# Designing a minibinder against an LprI-like domain

The target is a *Catenovulum* protein containing a lysozyme inhibitor LprI-like N-terminal domain.

Target sequence: MKSISSFNYATVLLMFCYLVPSSALAESAKNKAKRLIAECENSTANHTAYAICLDETEKQINRELNAWILDAEDKLRAQVNKSGNESMLSEFKRANAHYDKFIESQCRSVFFQNLSSSEAASKFRACKITKTLQRIEQLKEESE

Starting binder, 64 residues: MLEKMTEEQKQKLAKIMAKAAMKKEGGNKQKAALYIFDYLTGEFGEESAVVIDFIEKVVKEIMK

Predicted structure:
């Protein structure tokens, strides 16, 4: 019995090694943001093109955020239908509104911290990308 | 509209807006800069690259 347990434990460890390819080690939101920002930097020849690339990246990430919010709302709506507790959904919506304001404020702080450089606007956009990906990561974890 | 303006036109407008914001906020640079951020993001409805780059120009004029 114990030797069979030890064998099964060793087999599970080997399975984890095979089942954890680079893509299964889900890229953290912070590292994904760094990669996407670097892709804009490396693929563009000037400041204006870089700014447009970051703006389009942020728009795509915002569409993903909205999709995850809607998925969570649909699940909560089903629970409201069973329980009659409207606060499950309404407080989730209110929390998302507060989170949007929090991200805006955090990234405005980054903007003002970088005013002495030529990078304040770019740092603001990069901050929005990073913080929005982090919120998506949280929503994914909550919906698993 | 901002996307159709030259950099020289944007800089001239930024100086005008900075002066107006300072007058509105009684010479308080921090309040004027925050006013500009709120006004321009509200007026254009989103924080596009063009809008944020222009906000930077106006705020830099305020902080001079």
């Amino acid at each position: 019995m114990k030797s069979i347990s030890s064998f099964n434990y060793a087999t599970v460890l080997l399975m984890f090694c095979y089942l954890v390819p680079s893509s299964a080690l889900a890229e953290s939101a912070k590292n994904k943001a760094k990669r996407l920002i670097a892709e804009c930097e490396n693929s563009t020849a000037n400041h204006t093109a870089y700014a447009i690339c970051l703006d389009e990246t942020e728009k795509q990430i915002n569409r993903e955020l909205n999709a995850w919010i809607l998925d969570a709302e649909d699940k909560l709506r089903a629970q409201v239908n069973k329980s009659g507790n409207e606060s499950m959904l309404s407080e989730f919506k209110r929390a998302n509104a507060h989170y949007d304001k929090f991200i805006e404020s955090q990234c405005r702080s980054v903007f003002f911290q970088n005013l002495s450089s030529s990078e304040a606007a770019s740092k603001f956009r990069a901050c929005k990308i990073t913080k929005t990906l982090q919120r998506i990561e949280q929503l994914k974890e909550e919906s698993e | 509209m901002l996307e159709k303006m030259t950099e020289e036109q944007k800089q001239k407008l930024a100086k005008i807006m900075a002066k107006a914001a300072m007058k509105k906020e009684g010479g308080n640079k921090q309040k004027a800069a925050l006013y500009i951020f709120d006004y321009l993001t509200g007026e254009f409805g989103e924080e596009s690259a063009v809008v944020i780059d222009f906000i930077e120009k106006v705020v830099k004029e305020i902080m001079k």

The site is mostly helical. Target Phe111, Phe112, Leu115, Ala121 and Phe124 offer a nonpolar surface, accompanied by charged residues such as Asp55, Glu104, Arg108 and Arg125. The binder meets it with its second and third helices and the loop between them.

Nothing here is measured in a lab: every structure and outcome is a model's prediction. Substitutions are always in the binder, and each variant is built on and compared with the running best.

## 1. A33M+D53Q+I55F

Binder Ala33 rests on target Phe112, Asp53 forms a salt bridge with target Arg125, and Ile55 grazes target Phe111. The model rates the variant less likely to bind and cannot place it reliably. Added bulk or the lost charge could be responsible, and the starting design stays.

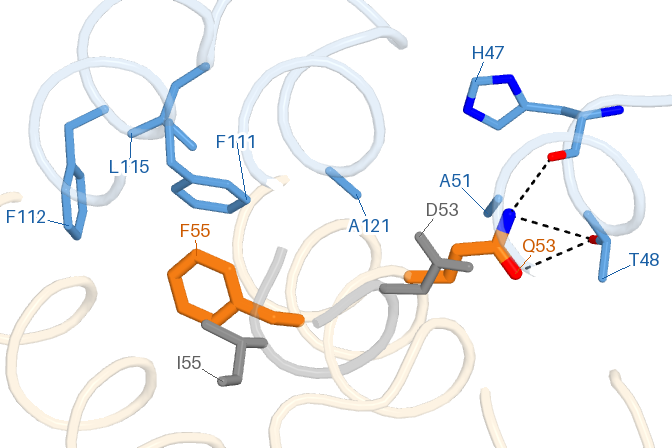
D53Q and I55F near target His47, Ala51 and Phe111, with old side chains gray, new ones orange and target residues blue. Each close-up shows one of several predicted models, with close polar atoms joined by dashes; a bond that most other predictions lack is treated as absent in the text.

## 2. N28D+A33S+V50L

Binder Ala33 lies against target Phe112, while loop residues Asn28 and Val50 have no stable contacts. This combination is far more likely to bind, by the model, and becomes the running best.

Ser33 keeps the Phe112 contact, and Asp28 stays off the interface. Leu50 reaches target Thr48, and binder Asp53 gains a hydrogen bond to target His47. The longer leucine may extend the interface, but no substitution can be credited alone.

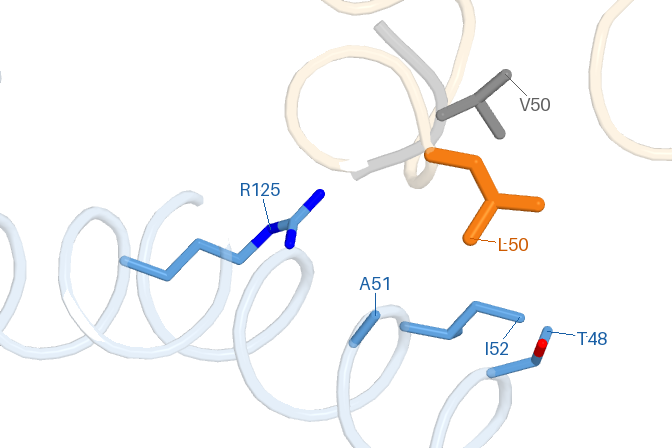
V50L beside target Thr48, Ala51, Ile52 and Arg125.

## 3. E46V+I52T+V59A

The backbone of binder Glu46 hydrogen-bonds to target Lys59. Binder Ile52 sits against target Phe111, Ala121, Phe124 and Arg125, and binder Val59 against target Phe111, Phe112 and Leu115. Predicted binding becomes less likely, so the variant is dropped.

Val46 loses the hydrogen bond, Thr52 loses Arg125, and Ala59 retains only Leu115. Smaller side chains plausibly cover the nonpolar surface less well.

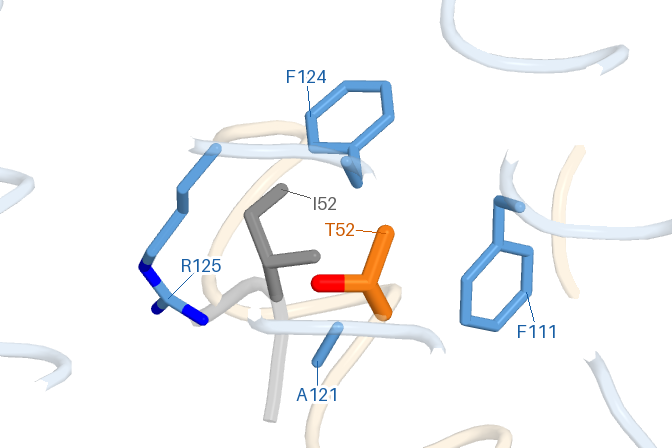
I52T among target Phe111, Ala121, Phe124 and Arg125.

## 4. D38W+E46D+K60W

Binder Asp38 pairs with target Arg108, and the Glu46 backbone bonds to target Lys59. Binder Lys60 lies on target Leu115 and hydrogen-bonds to the target's Ser117 backbone. The model finds this variant far less likely to bind, with no dependable placement. Tryptophan cannot form the salt bridge, and either large ring might crowd the interface.

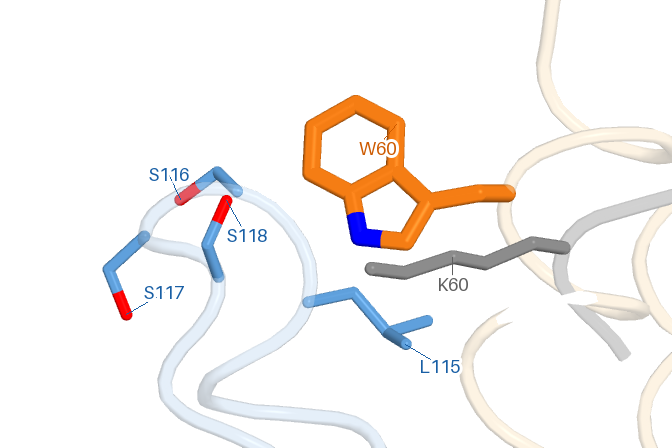
K60W near target Leu115, Ser116, Ser117 and Ser118.

## 5. G42K

Binder Gly42, in the second helix, has no lasting contact with the target. With lysine here the design is more likely to bind, by the model, and becomes the running best.

Lys42 has no lasting contact either. Lysine favors helices more than glycine does, so it may steady the helix carrying binder Phe37 and Asp38.

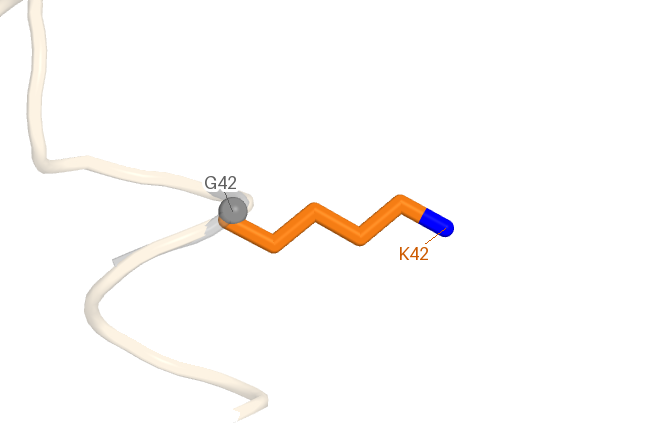
G42K, with no target residue close enough to draw.

## 6. I52E

Binder Ile52 contacts target Phe111, Ala121, Phe124 and Arg125. The predicted chance of binding is about the same with glutamate, and isoleucine stays.

Glu52 loses Phe111 but keeps the other three and forms a salt bridge with Arg125, as binder Asp53 also does. These gains may be offset by the lost packing and by repulsion from target Asp55.

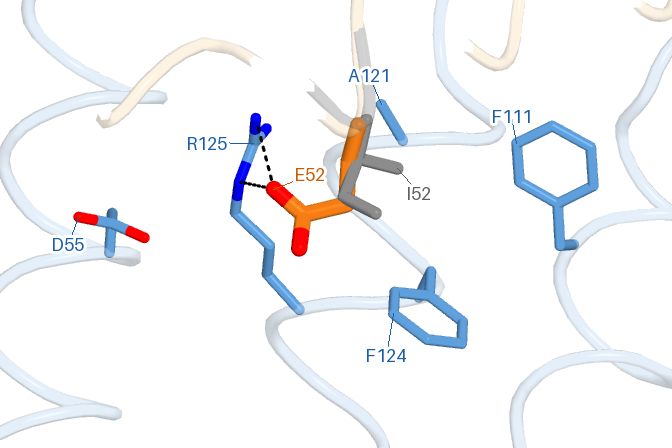
I52E with target Asp55, Phe111, Phe124 and Arg125.

## 7. G45Q

Binder Gly45 only brushes target Lys59. By the model, the variant is about as likely to bind as before, and it is not kept.

Gln45 makes no persistent contact. Binder Ser48 gains hydrogen bonds to target Asp55, Lys59 and Arg125, while Leu50 leaves target Thr48. The loop seems to trade contacts without net benefit.

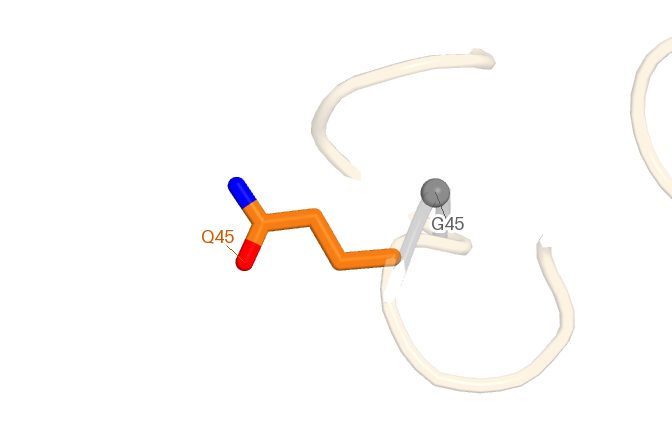
G45Q, with no target residue within drawing range.

## 8. F37D+D38Q+E56L

Binder Phe37 nestles among target Arg108, Phe111, Phe112 and Phe124, and Asp38 pairs with Arg108. Binder Glu56 lies against target Phe111 and Ala120 and hydrogen-bonds to the target's Ala121 backbone. Binding is far less likely in the model, which settles on no reliable arrangement.

The substitutions remove an aromatic ring, a salt-bridging charge and a hydrogen-bonding group together, so their separate costs are unknown.

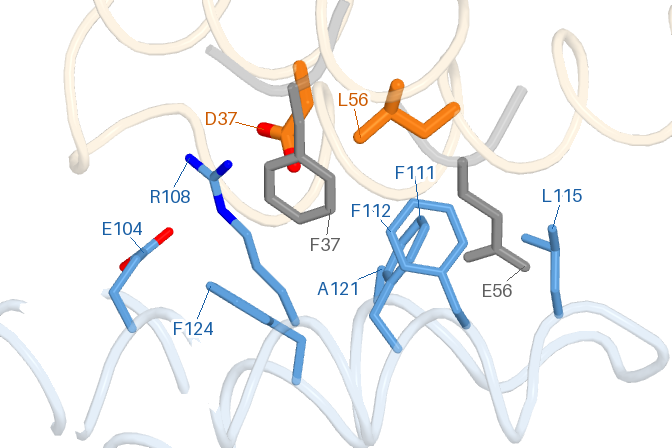
E56L and F37D, laid onto the earlier design's pose, near target Arg108, Phe111, Phe112 and Phe124.

## 9. G26N+K42G+M63I

Binder Gly26 and Lys42 hold no stable contacts, and Met63 skims target Leu115. The model judges the result far less likely to bind.

Asn26 and Gly42 remain off the interface, and Ile63 packs against Leu115. The loop's contacts shift, with binder Ala49 losing target Asp55 and Arg125 and Leu50 losing target Thr48. Undoing G42K probably contributes, given variant 5, though the other substitutions may also matter.

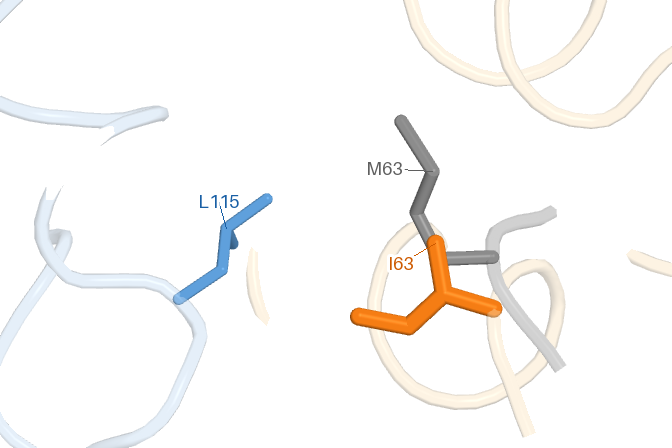
M63I next to target Leu115.

## 10. D53M

Binder Asp53 hydrogen-bonds to target His47 and touches target Ala121. Methionine leaves the modelled likelihood of binding essentially unchanged and is not adopted.

Met53 lies against target Thr48 and Ala51, while binder Leu50 loses Thr48. The His47 bond therefore appears replaceable, perhaps because new packing compensates.

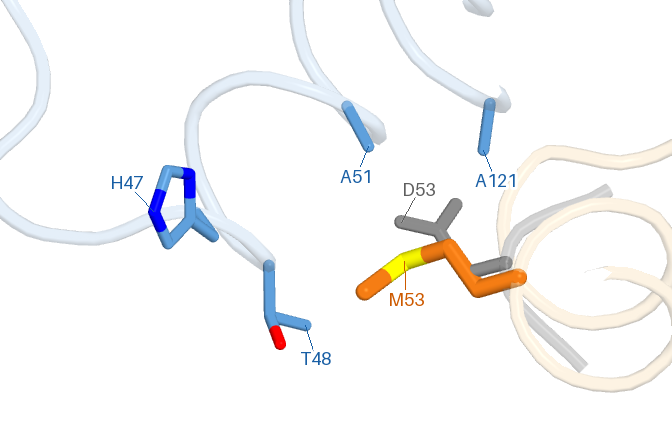
D53M near target His47, Thr48, Ala51 and Ala121.

## 11. V59W

Binder Val59 fits against target Phe111, Phe112 and Leu115. Tryptophan makes the design far less likely to bind, by the model, and no trustworthy pose emerges. Both residues are hydrophobic, so size and shape are the likely problem: the space seems too tight for a double ring.

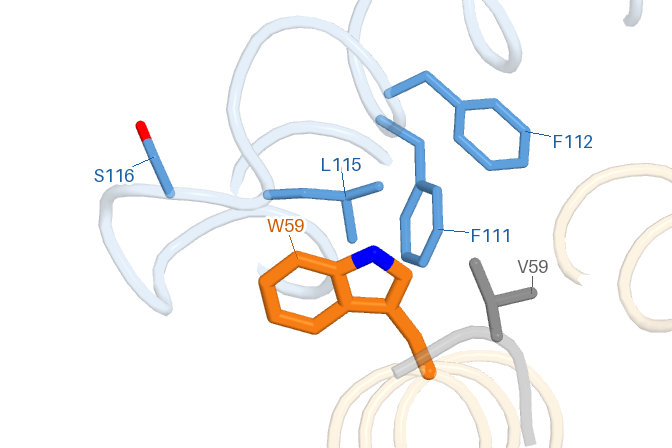
V59W beside target Phe111, Phe112, Leu115 and Ser116.

## 12. F37Y+S48A+E56D

Binder Phe37 contacts target Arg108 and the three phenylalanines, and Ser48 grazes target Arg125. Binder Glu56 reaches target Phe111, Ala120 and the Ala121 backbone. The predicted likelihood of binding falls sharply.

Tyr37 gains a hydrogen bond to target Glu104 but loses target Phe124, which Ala48 now touches. Asp56 keeps only Phe111, probably because it is one carbon too short to reach the backbone. Even chemically conservative substitutions can disturb a close fit.

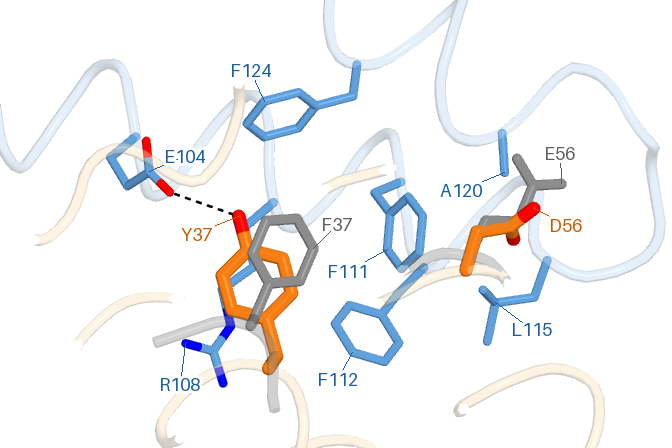
F37Y and E56D with target Glu104, Phe111, Ala120 and Phe124.

## 13. I52R

Binder Ile52 again starts against target Phe111, Ala121, Phe124 and Arg125. With arginine, the model considers binding far less likely.

Arg52 forms salt bridges with target Asp55 and Glu58, but loses Phe111 and Ala121 and approaches positively charged target Lys128. Since glutamate is tolerated here, the trouble is probably arginine's length or its positive charge beside Arg125 and Lys128.

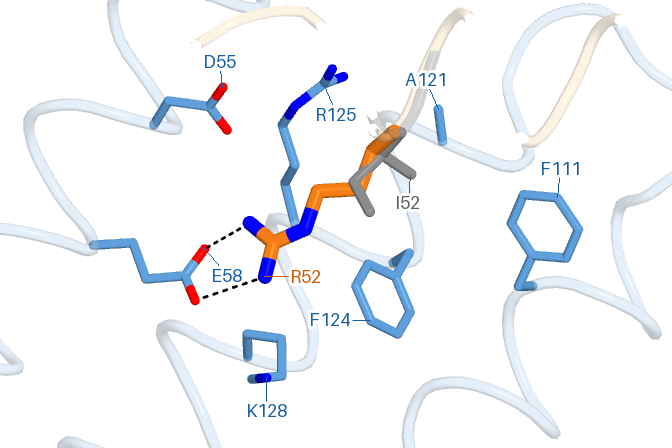
I52R among target Asp55, Glu58, Arg125 and Lys128.

## 14. A49S+I52F+V59N

Binder Ala49 touches target Ile52 and Asp55, and its backbone bonds to target Arg125. Binder Ile52 and Val59 both contact target Phe111 and its nonpolar neighbors. This variant is much less likely to bind, according to the model.

Ser49 adds a hydrogen bond to Asp55, but Phe52 loses Phe111 and Asn59 keeps only target Leu115. Binder Ser33 also leaves target Phe112. Poorer coverage of the aromatic patch may outweigh the new polar contacts.

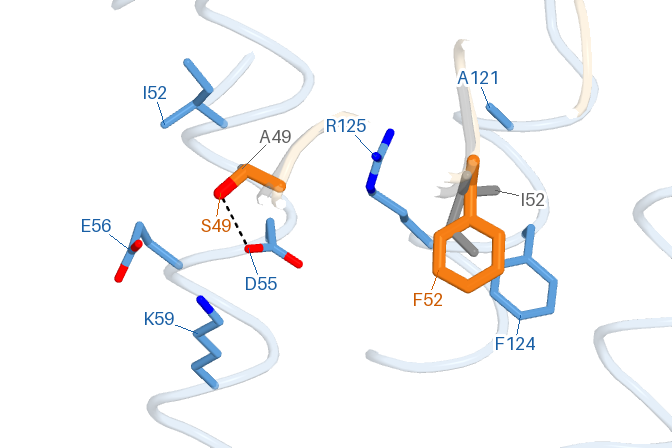
A49S and I52F near target Ile52, Asp55, Phe124 and Arg125.

## 15. D53N

Binder Asp53 holds its hydrogen bond to target His47 and its contact with target Ala121. By the model, the asparagine version is far less likely to bind.

Asn53 merely skims target His47, Ala51 and Ala121, and binder Ala49 and Ile52 lose target Arg125. Lost charge alone cannot explain this, because neutral methionine is tolerated. Asparagine may give up the bond without supplying packing in return.

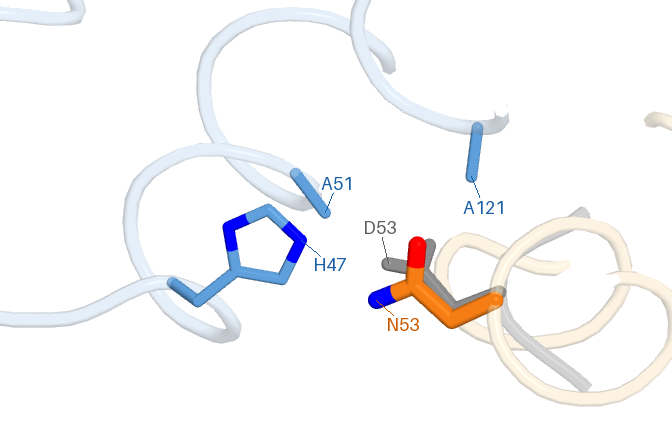
D53N beside target His47, Ala51 and Ala121.

## 16. T41E

Binder Thr41 hydrogen-bonds to target Arg108 in the starting design but has no stable contact in the running best. Glutamate makes binding more likely, by the model, and is kept.

Glu41 forms a salt bridge with Arg108, joining binder Asp38. That attraction apparently outweighs repulsion from nearby target Glu104.

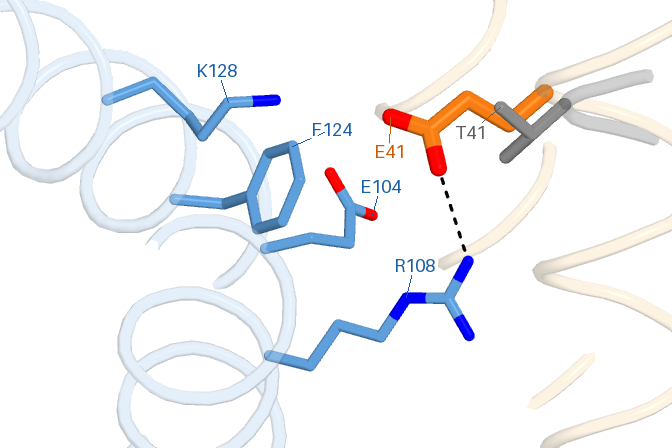
T41E with target Glu104, Arg108, Phe124 and Lys128.

## What the predictions favor

Variant 16 is the best overall, carrying N28D+A33S+T41E+G42K+V50L. The model places it confidently and finds it far more likely to bind than the starting design.

Final sequence: MLEKMTEEQKQKLAKIMAKAAMKKEGGDKQKASLYIFDYLEKEFGEESALVIDFIEKVVKEIMK

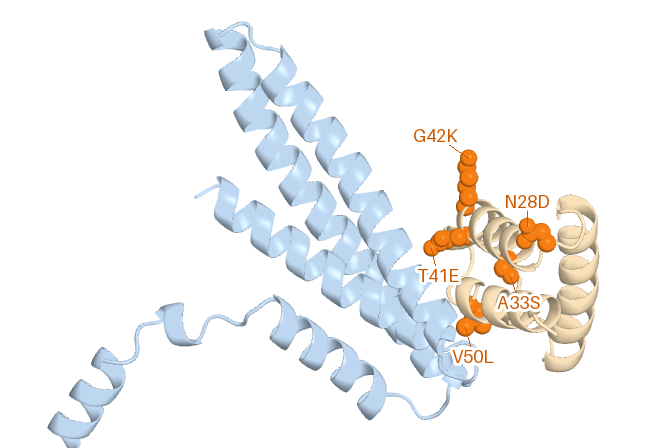
The final complex, with the target pale blue, the binder pale orange and side chains that differ from the start as orange spheres.

The predictions favor close coverage of the target's aromatic patch, with phenylalanine at binder position 37, isoleucine at 52 and compact valine at 59. Binder Ser33 and Leu34 cover target Phe112, and Leu50 reaches target Thr48. Around this core, the model favors acids at binder 38 and 41 facing target Arg108, and a helix-friendly residue such as lysine at 42. Binder Glu56 and Lys60 supply long side chains that bond to the target's backbone, although neither is varied alone.

Binder position 52 also tolerates glutamate, and 53 accepts aspartate or methionine. The clearest choices to avoid, by the model, are arginine at 52, asparagine at 53 and tryptophan at 59. Combinations that trade away nonpolar packing also fare poorly in prediction, even when they add hydrogen bonds.